A minibinder for a Bacillales CMP/dCMP-type deaminase

Picture a histidine on a helix of our target, a CMP/dCMP-type deaminase domain-containing protein from Bacillales. Its ring can both stack against greasy side chains and make hydrogen bonds, and our 65-residue starting binder approaches it in both ways. Every structure and change in binding here is a computational prediction, unconfirmed by measurement.

Here is the target: MDHRHWLQQAVQLAIDNVTRGHGGPFGAVVVREGEMIGQGVNESAQLHDPTAHAEIQAIRQACRHLATSTLDGAILYASGEPCPMCLAAAYWANIRAIYVACPKAEAVKIGYPDKLAAFFADLKKVPEARSIPVYTLMVDGYLEPFERWKKR

And here is the starting binder: SRPEQVRLFSKAFTATAAFRRGDEAAYGEIERLYDRADPLTRETIRSFGHYNDRVEAALRRLARR

Computed backbone of the complex, before any changes:
Amino acid sequence: MDHRHWLQQAVQLAIDNVTRGHGGPFGAVVVREGEMIGQGVNESAQLHDPTAHAEIQAIRQACRHLATSTLDGAILYASGEPCPMCLAAAYWANIRAIYVACPKAEAVKIGYPDKLAAFFADLKKVPEARSIPVYTLMVDGYLEPFERWKKR
Amino acid sequence: SRPEQVRLFSKAFTATAAFRRGDEAAYGEIERLYDRADPLTRETIRSFGHYNDRVEAALRRLARR
Repeated sequence: MDHRHWLQQAVQLAIDNVTRGHGGPFGAVVVREGEMIGQGVNESAQLHDPTAHAEIQAIRQACRHLATSTLDGAILYASGEPCPMCLAAAYWANIRAIYVACPKAEAVKIGYPDKLAAFFADLKKVPEARSIPVYTLMVDGYLEPFERWKKR
Repeated sequence: SRPEQVRLFSKAFTATAAFRRGDEAAYGEIERLYDRADPLTRETIRSFGHYNDRVEAALRRLARR
């Protein structure tokens, strides 16, 4: 099965999602050994869930059905370039490769906003100086969850 | 088994795409796959209708049986 076939399926999911008014112009399929094992579209608004991106939805569907948290050997086909959240999700799922139909630069050219530009700039700052500041307060027992996990 | 259920909804995904394009015979294939699917897999198959009115109508009809 060629990669263009699956990318076209992801693009069609994105088109249908926008046409029906369900959400953003994003679709994804997860394929392993030539079979679609998961698919998704952007449903952030519909589900009131800012993490409900097409890639997240597709990975969750595959993992749910296979009763596992890793998808060894699977390939993710995304209609648009994955954001950092979705890329990290693919790493956690042990996705073998990601194919993208529309690079972020192309979407920006046609007017789709680049909502995460500030995010990458923030990662260069010390945690407390970011737009979402991160503070560390090492409360009593902060290592105990890890000590208990290690003793399992 | 979970891999068998994944094969069922994978085939159903292909069949709903064919049905969407006008292949009426694909409806029988969707029906057979749906009838063999467990509740979780049926939920996934039904979700294929969220993207197309014709497919949604067919899947709603199957769900009501």

That histidine is target H65. The binder's first helix lays V6, F9 and F13 along a patch running from target H65 and L66 through I37 and M36 to L13. Its third helix hydrogen-bonds to H65 through T44, and its fourth offers D53 and E56 to target R20. Mutations are always in the binder, and each mutant is compared with the best design so far, the parent sequence.

1. For the V6->R + G28->R + H50->L mutant, the predicted strength of binding shrinks. No reliable bound arrangement emerges. Binder V6 had nestled among target I37, H65 and L66, plausibly a poor home for a charge, but the three mutations cannot be separated.

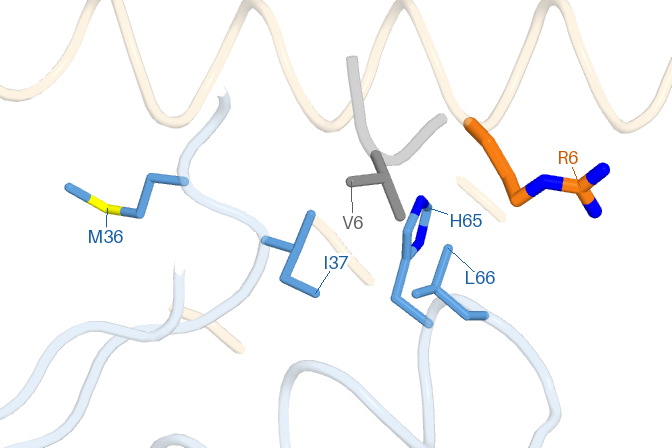
V6->R beside target M36, I37, H65 and L66, with the old side chain gray, the new one orange and target residues blue. These views use one predicted model apiece and draw its polar contacts as dashes; only those that persist from model to model count as bonds in the text.

2. There is reason to expect that K11->Q + Y27->G + T44->D + H50->S makes binding weaker. The binder's placement becomes uncertain. Aspartate puts a charge where T44 hydrogen-bonded to target H65, and glycine may loosen the second helix; either could contribute.

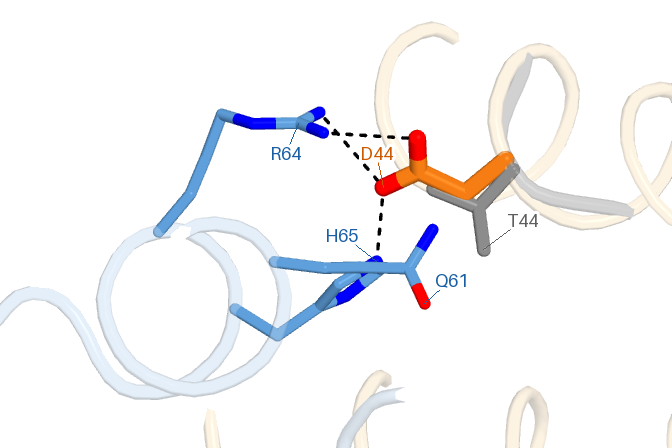
T44->D with target Q61, R64 and H65.

3. The predicted outcome of H50->R is improved engagement of the target. Position 50 keeps its backbone hydrogen bonds to target R20 and H22, while the long, positive arginine adds a salt bridge to target E43. That pairing probably explains the gain, and we carry R50 forward.

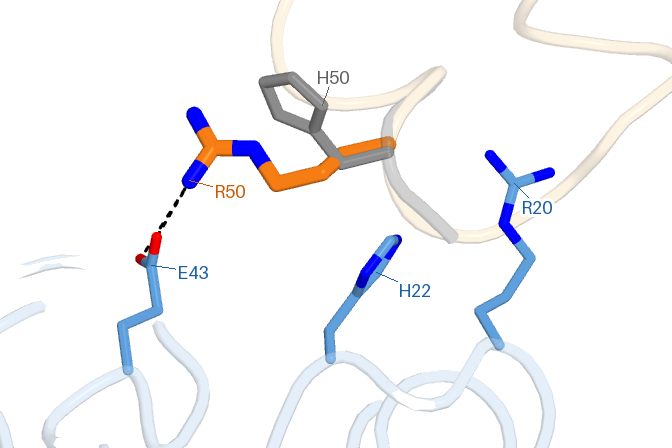
H50->R with target R20, H22 and E43.

4. For R7->K + F13->W + R20->K + D53->A, predicted affinity stays about level with the parent sequence. The tryptophan adds a hydrogen bond to target Q9, but the other three mutations give up salt bridges to target E35, D16 and R20. Gains and losses may cancel, and we keep the parent sequence.

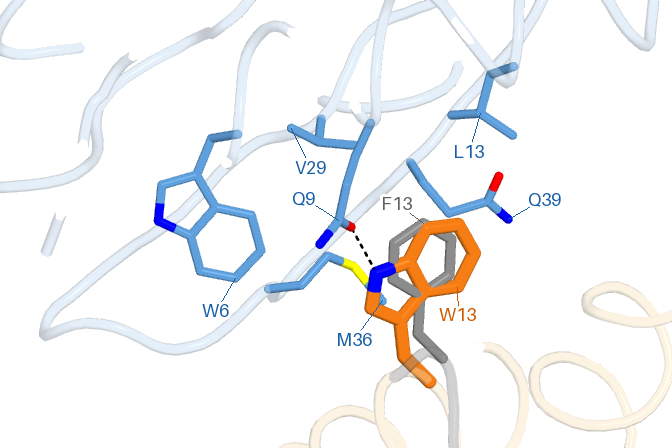
F13->W among target W6, Q9, L13, V29, M36 and Q39.

5. With T14->I, the computed strength of binding drops. The threonine had no lasting partner, whereas isoleucine reaches target W6. An added hydrophobic contact sounds helpful, so the contacts leave this loss unexplained.

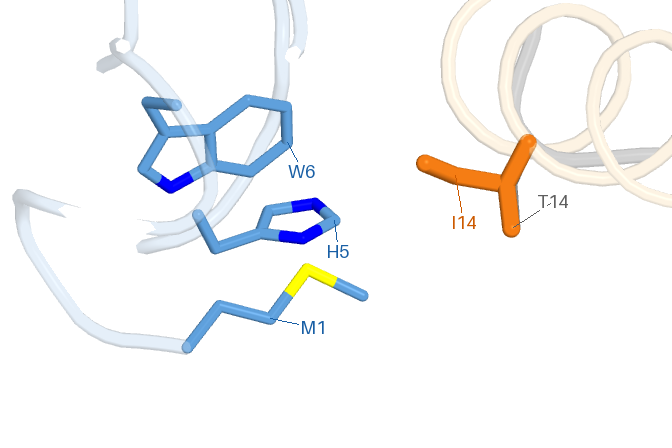
T14->I near target M1, H5 and W6.

6. We can expect V6->I to weaken binding. Isoleucine, one carbon larger, meets the same target I37, H65 and L66 as valine did. Nothing in the contacts accounts for the setback.

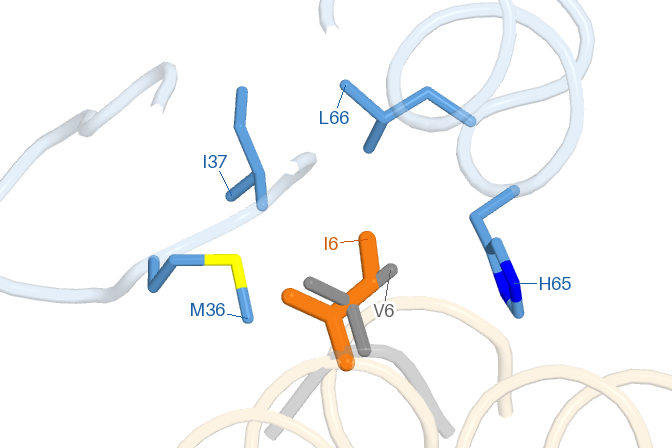
V6->I with target M36, I37, H65 and L66.

7. The modelled outcome of V6->I + T44->N + D53->E is a large improvement. Binder I6 keeps valine's neighbours, N44 preserves the hydrogen bond to target H65, and E53 only grazes target R20, losing the salt bridge. Elsewhere, binder F9 gains target Q61. The contacts hardly explain so large a gain, and since V6->I alone did worse, the combination seems to matter. All three mutations enter the parent sequence.

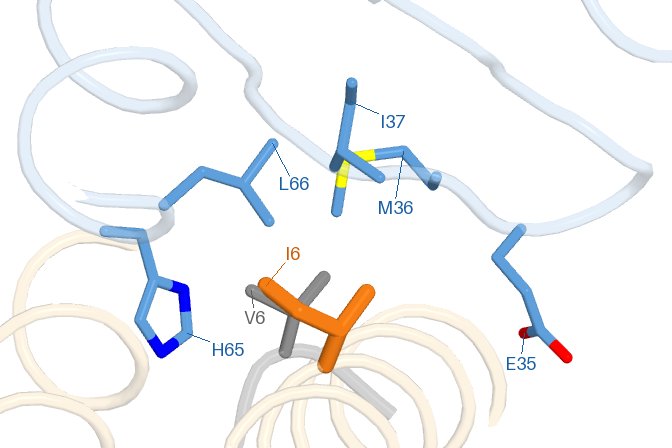
V6->I with target E35, M36, I37, H65 and L66.

8. For R2->E + Q5->N + T14->I + R21->E, predicted affinity rises. Position 2 leaves the backbone of target H65 and forms a salt bridge with target R32, despite the like charge of E33 nearby. Binder P3 now rests on target L66, and I14 on target M1, while N5 and E21 make little or no contact. The rearranged N-terminus may be responsible, though no mutation is isolated. We keep all four.

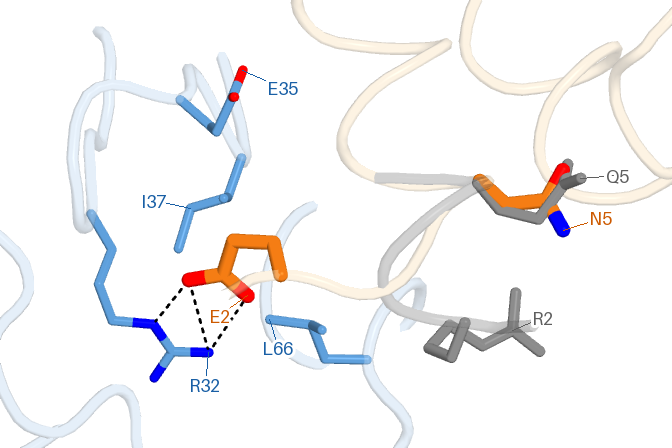
R2->E and Q5->N with target R32, E35, I37 and L66, the old binder laid onto the new pose.

9. For the E2->K + F9->M + S10->N + E53->F mutant, predicted binding strength falls sharply. No dependable complex is found. Lysine reverses the charge that paired with target R32, methionine removes a ring lying against target M36, I37 and H65, and asparagine enlarges a closely held serine. Any of these might be costly.

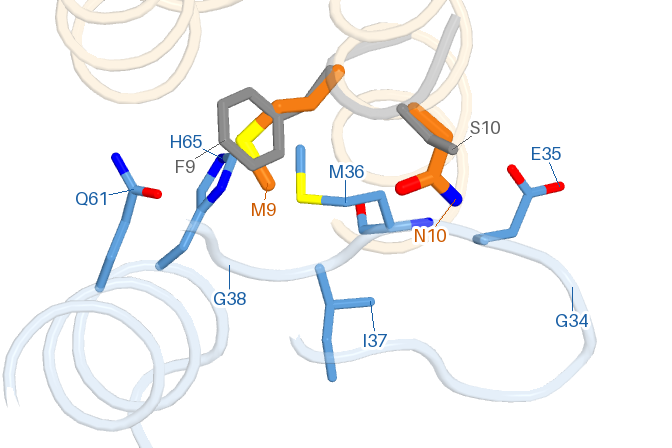
F9->M and S10->N near target E35, M36, I37, Q61 and H65, the mutant laid onto the earlier design's pose.

10. There is reason to expect that R7->N + N44->H + E56->Q makes binding much weaker. The model cannot place the binder with confidence. Histidine may be too bulky where N44 met target Q61 and H65, and glutamine lacks the charge that paired E56 with target R20.

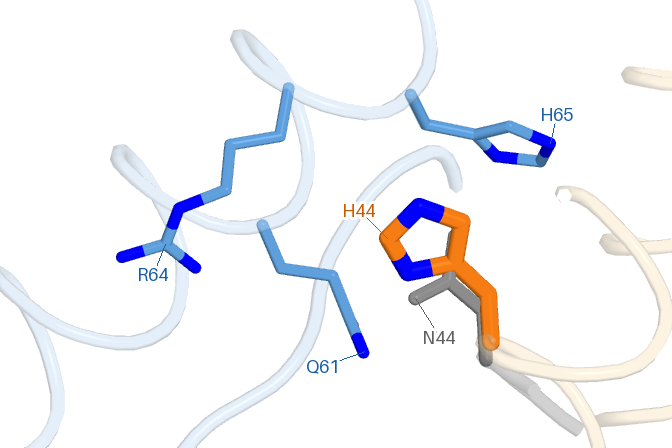
N44->H with target Q61, R64 and H65.

11. The predicted outcome of I14->V + F48->V + R50->E is a large loss. We get no trustworthy bound structure. Glutamate would face the like charge of target E43, and valine at 48 offers far less surface to target M36 and Q39. Both are plausible causes.

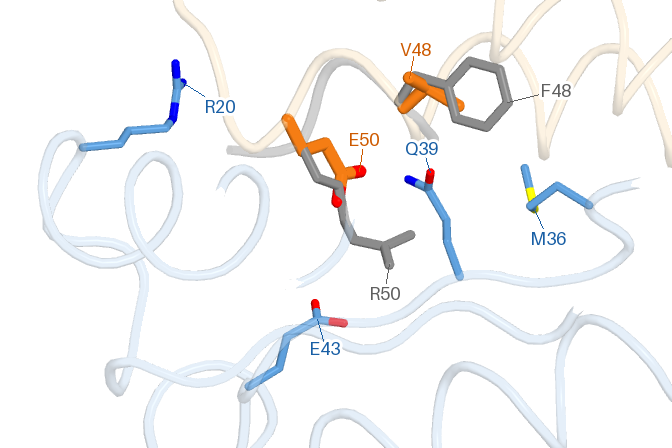
R50->E and F48->V with target R20, M36, Q39 and E43.

12. For I6->L + F13->L + R50->E + E56->R, computed affinity falls far below that of the parent sequence. The binding mode is again unresolved. Two salt bridges, to target E43 and R20, would become like-charge pairs, and the aromatic ring between target W6, L13 and M36 is gone. We cannot apportion the blame.

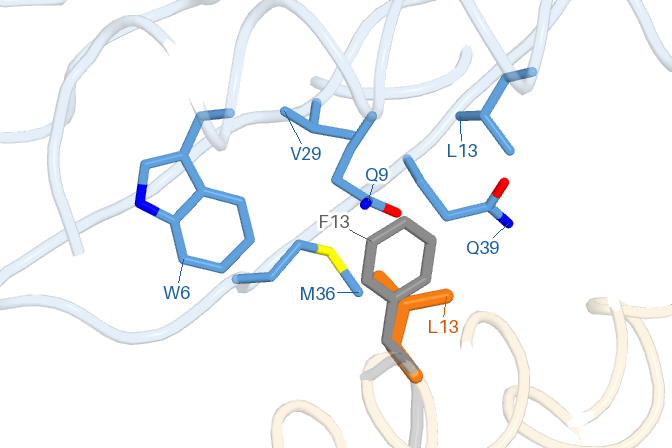
F13->L among target W6, Q9, L13, V29, M36 and Q39, the mutant laid onto the earlier design's pose.

13. With N44->L, the modelled strength of binding shrinks greatly. Leucine still touches target H65 but cannot hydrogen-bond to it, and it loses target Q61. Farther off, binder E2 parts from target R32. Since threonine and asparagine both made that hydrogen bond, I infer that a small, neutral, polar side chain suits this spot.

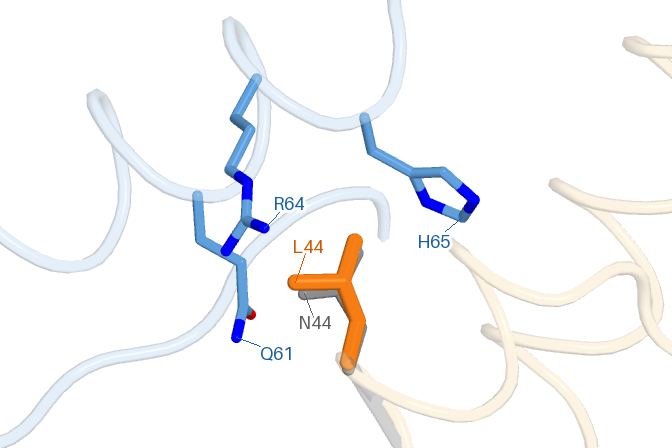
N44->L with target Q61, R64 and H65.

14. We can expect S10->G to weaken binding severely. The serine hydrogen-bonded to target E35 and the backbone of M36; with glycine, no convincing pose is found. Glycine has no hydroxyl and tends to destabilize helices, so both anchoring and shape may suffer.

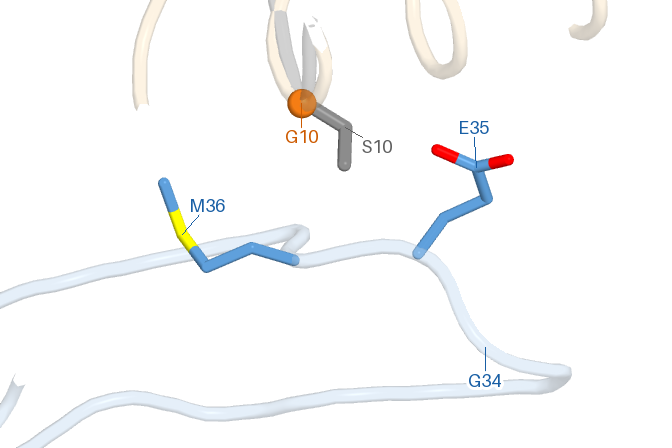
S10->G beside target G34, E35 and M36.

15. The computed outcome of I6->T is a large loss of engagement. Threonine retains target L66 but no longer reaches I37 or H65. It is about the size of valine, which reached all three, so the likely trouble is a hydroxyl in a greasy niche.

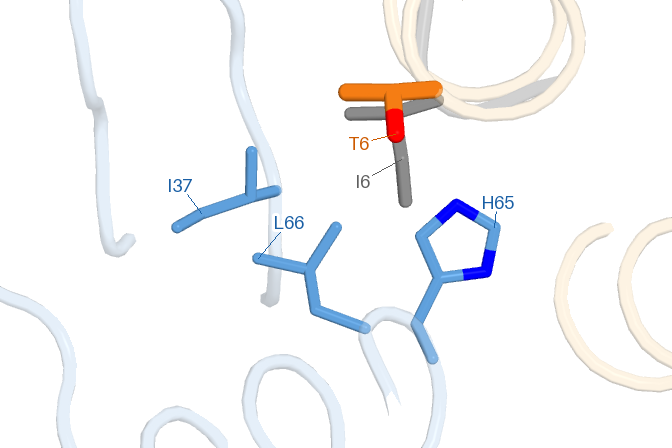
I6->T with target I37, H65 and L66.

16. For P3->V, predicted affinity drops steeply. Proline lay against target L66, whereas valine finds no stable partner. Binder E2 also loses target R32, and I6 loses target I37, suggesting that the rigid proline positions the whole N-terminal segment.

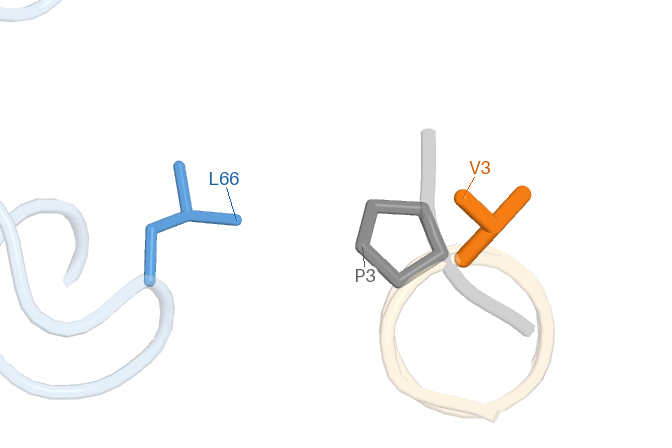
P3->V beside target L66.

17. For the I6->R mutant, predicted binding strength collapses. The isoleucine sat among target I37, H65 and L66, and with arginine there the binder has no reliable placement. As with threonine, the inference is that this niche prefers hydrocarbon.

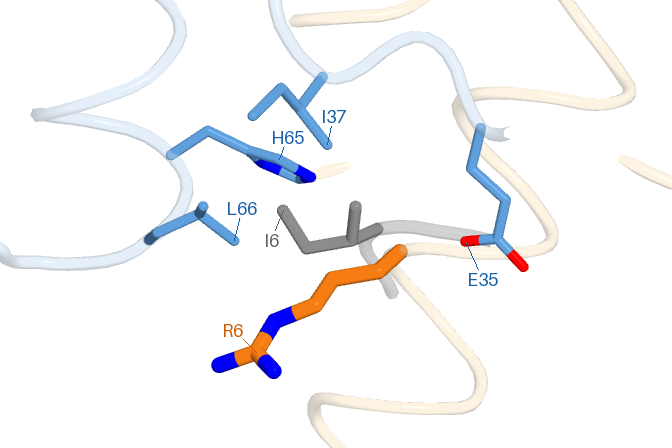
I6->R with target E35, I37, H65 and L66.

18. There is reason to expect that S10->D + F13->W + F48->Q + E56->M makes binding much weaker. No credible complex emerges. Aspartate would put a negative charge beside target E35, glutamine removes a ring from target M36, and methionine cannot form a salt bridge with target R20. The tryptophan appeared earlier in a mutant that held level, so it need not be the cause.

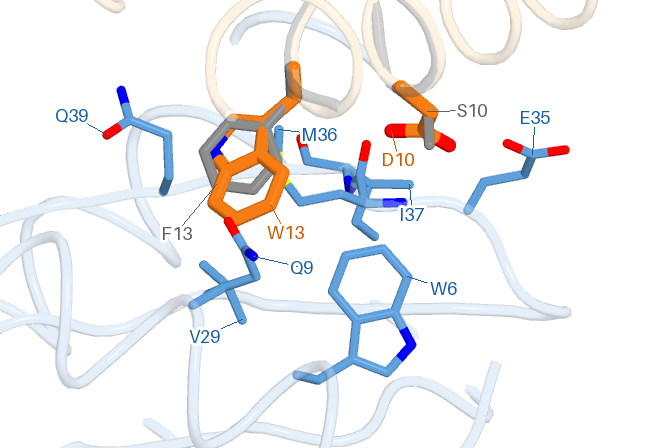
F13->W and S10->D near target W6, Q9, V29, E35, M36 and Q39, the mutant laid onto the earlier design's pose.

19. The predicted outcome of R20->K + R50->Y + E56->Y is a loss. Binder K20 keeps the salt bridge to target D16, but the tyrosines give up those to target E43 and R20. Binder E53 now pairs with target R20, apparently without making up the difference.

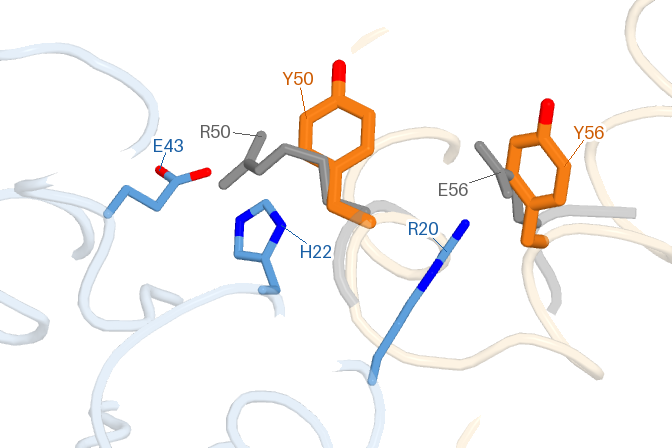
R50->Y and E56->Y with target R20, H22 and E43.

The best design overall is therefore mutant 8, predicted to bind far better than the start, with a confidently modelled interface. It carries R2->E + Q5->N + V6->I + T14->I + R21->E + T44->N + H50->R + D53->E.

Its sequence is: SEPENIRLFSKAFIATAAFREGDEAAYGEIERLYDRADPLTRENIRSFGRYNERVEAALRRLARR

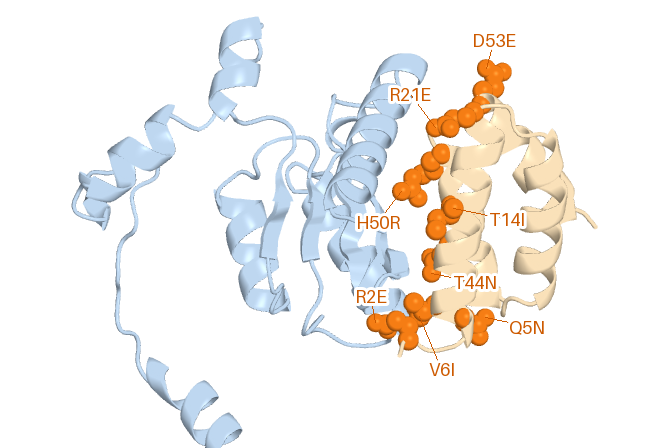
The whole final complex, with the target pale blue, the binder pale orange and side chains that differ from the start as orange spheres.

So what does this target want? Single mutations give the clearest lessons. The predictions favor a branched hydrophobic side chain at binder position 6, against target I37, H65 and L66; proline at 3, beside target L66; serine at 10, bonding to target E35 and the M36 backbone; a small, neutral hydrogen-bonding residue at 44, for target H65; and arginine at 50, facing target E43.

The best model also rests binder F9, F13 and F48 around target M36, lays binder Y51 against target L13 and V41, and pairs binder E2, R20 and E56 with target R32, D16 and R20, respectively. None of these was changed alone, so they are more tentative guides.

The predictions argue against polar or charged residues at binder position 6, valine at 3, glycine at 10, leucine at 44 and, less directly, reversing the charges in the salt bridges. They also caution against trusting an extra hydrophobic contact, or judging a mutation in only one setting: V6->I and T14->I each did worse alone, yet both belong to the design with the best predicted binding.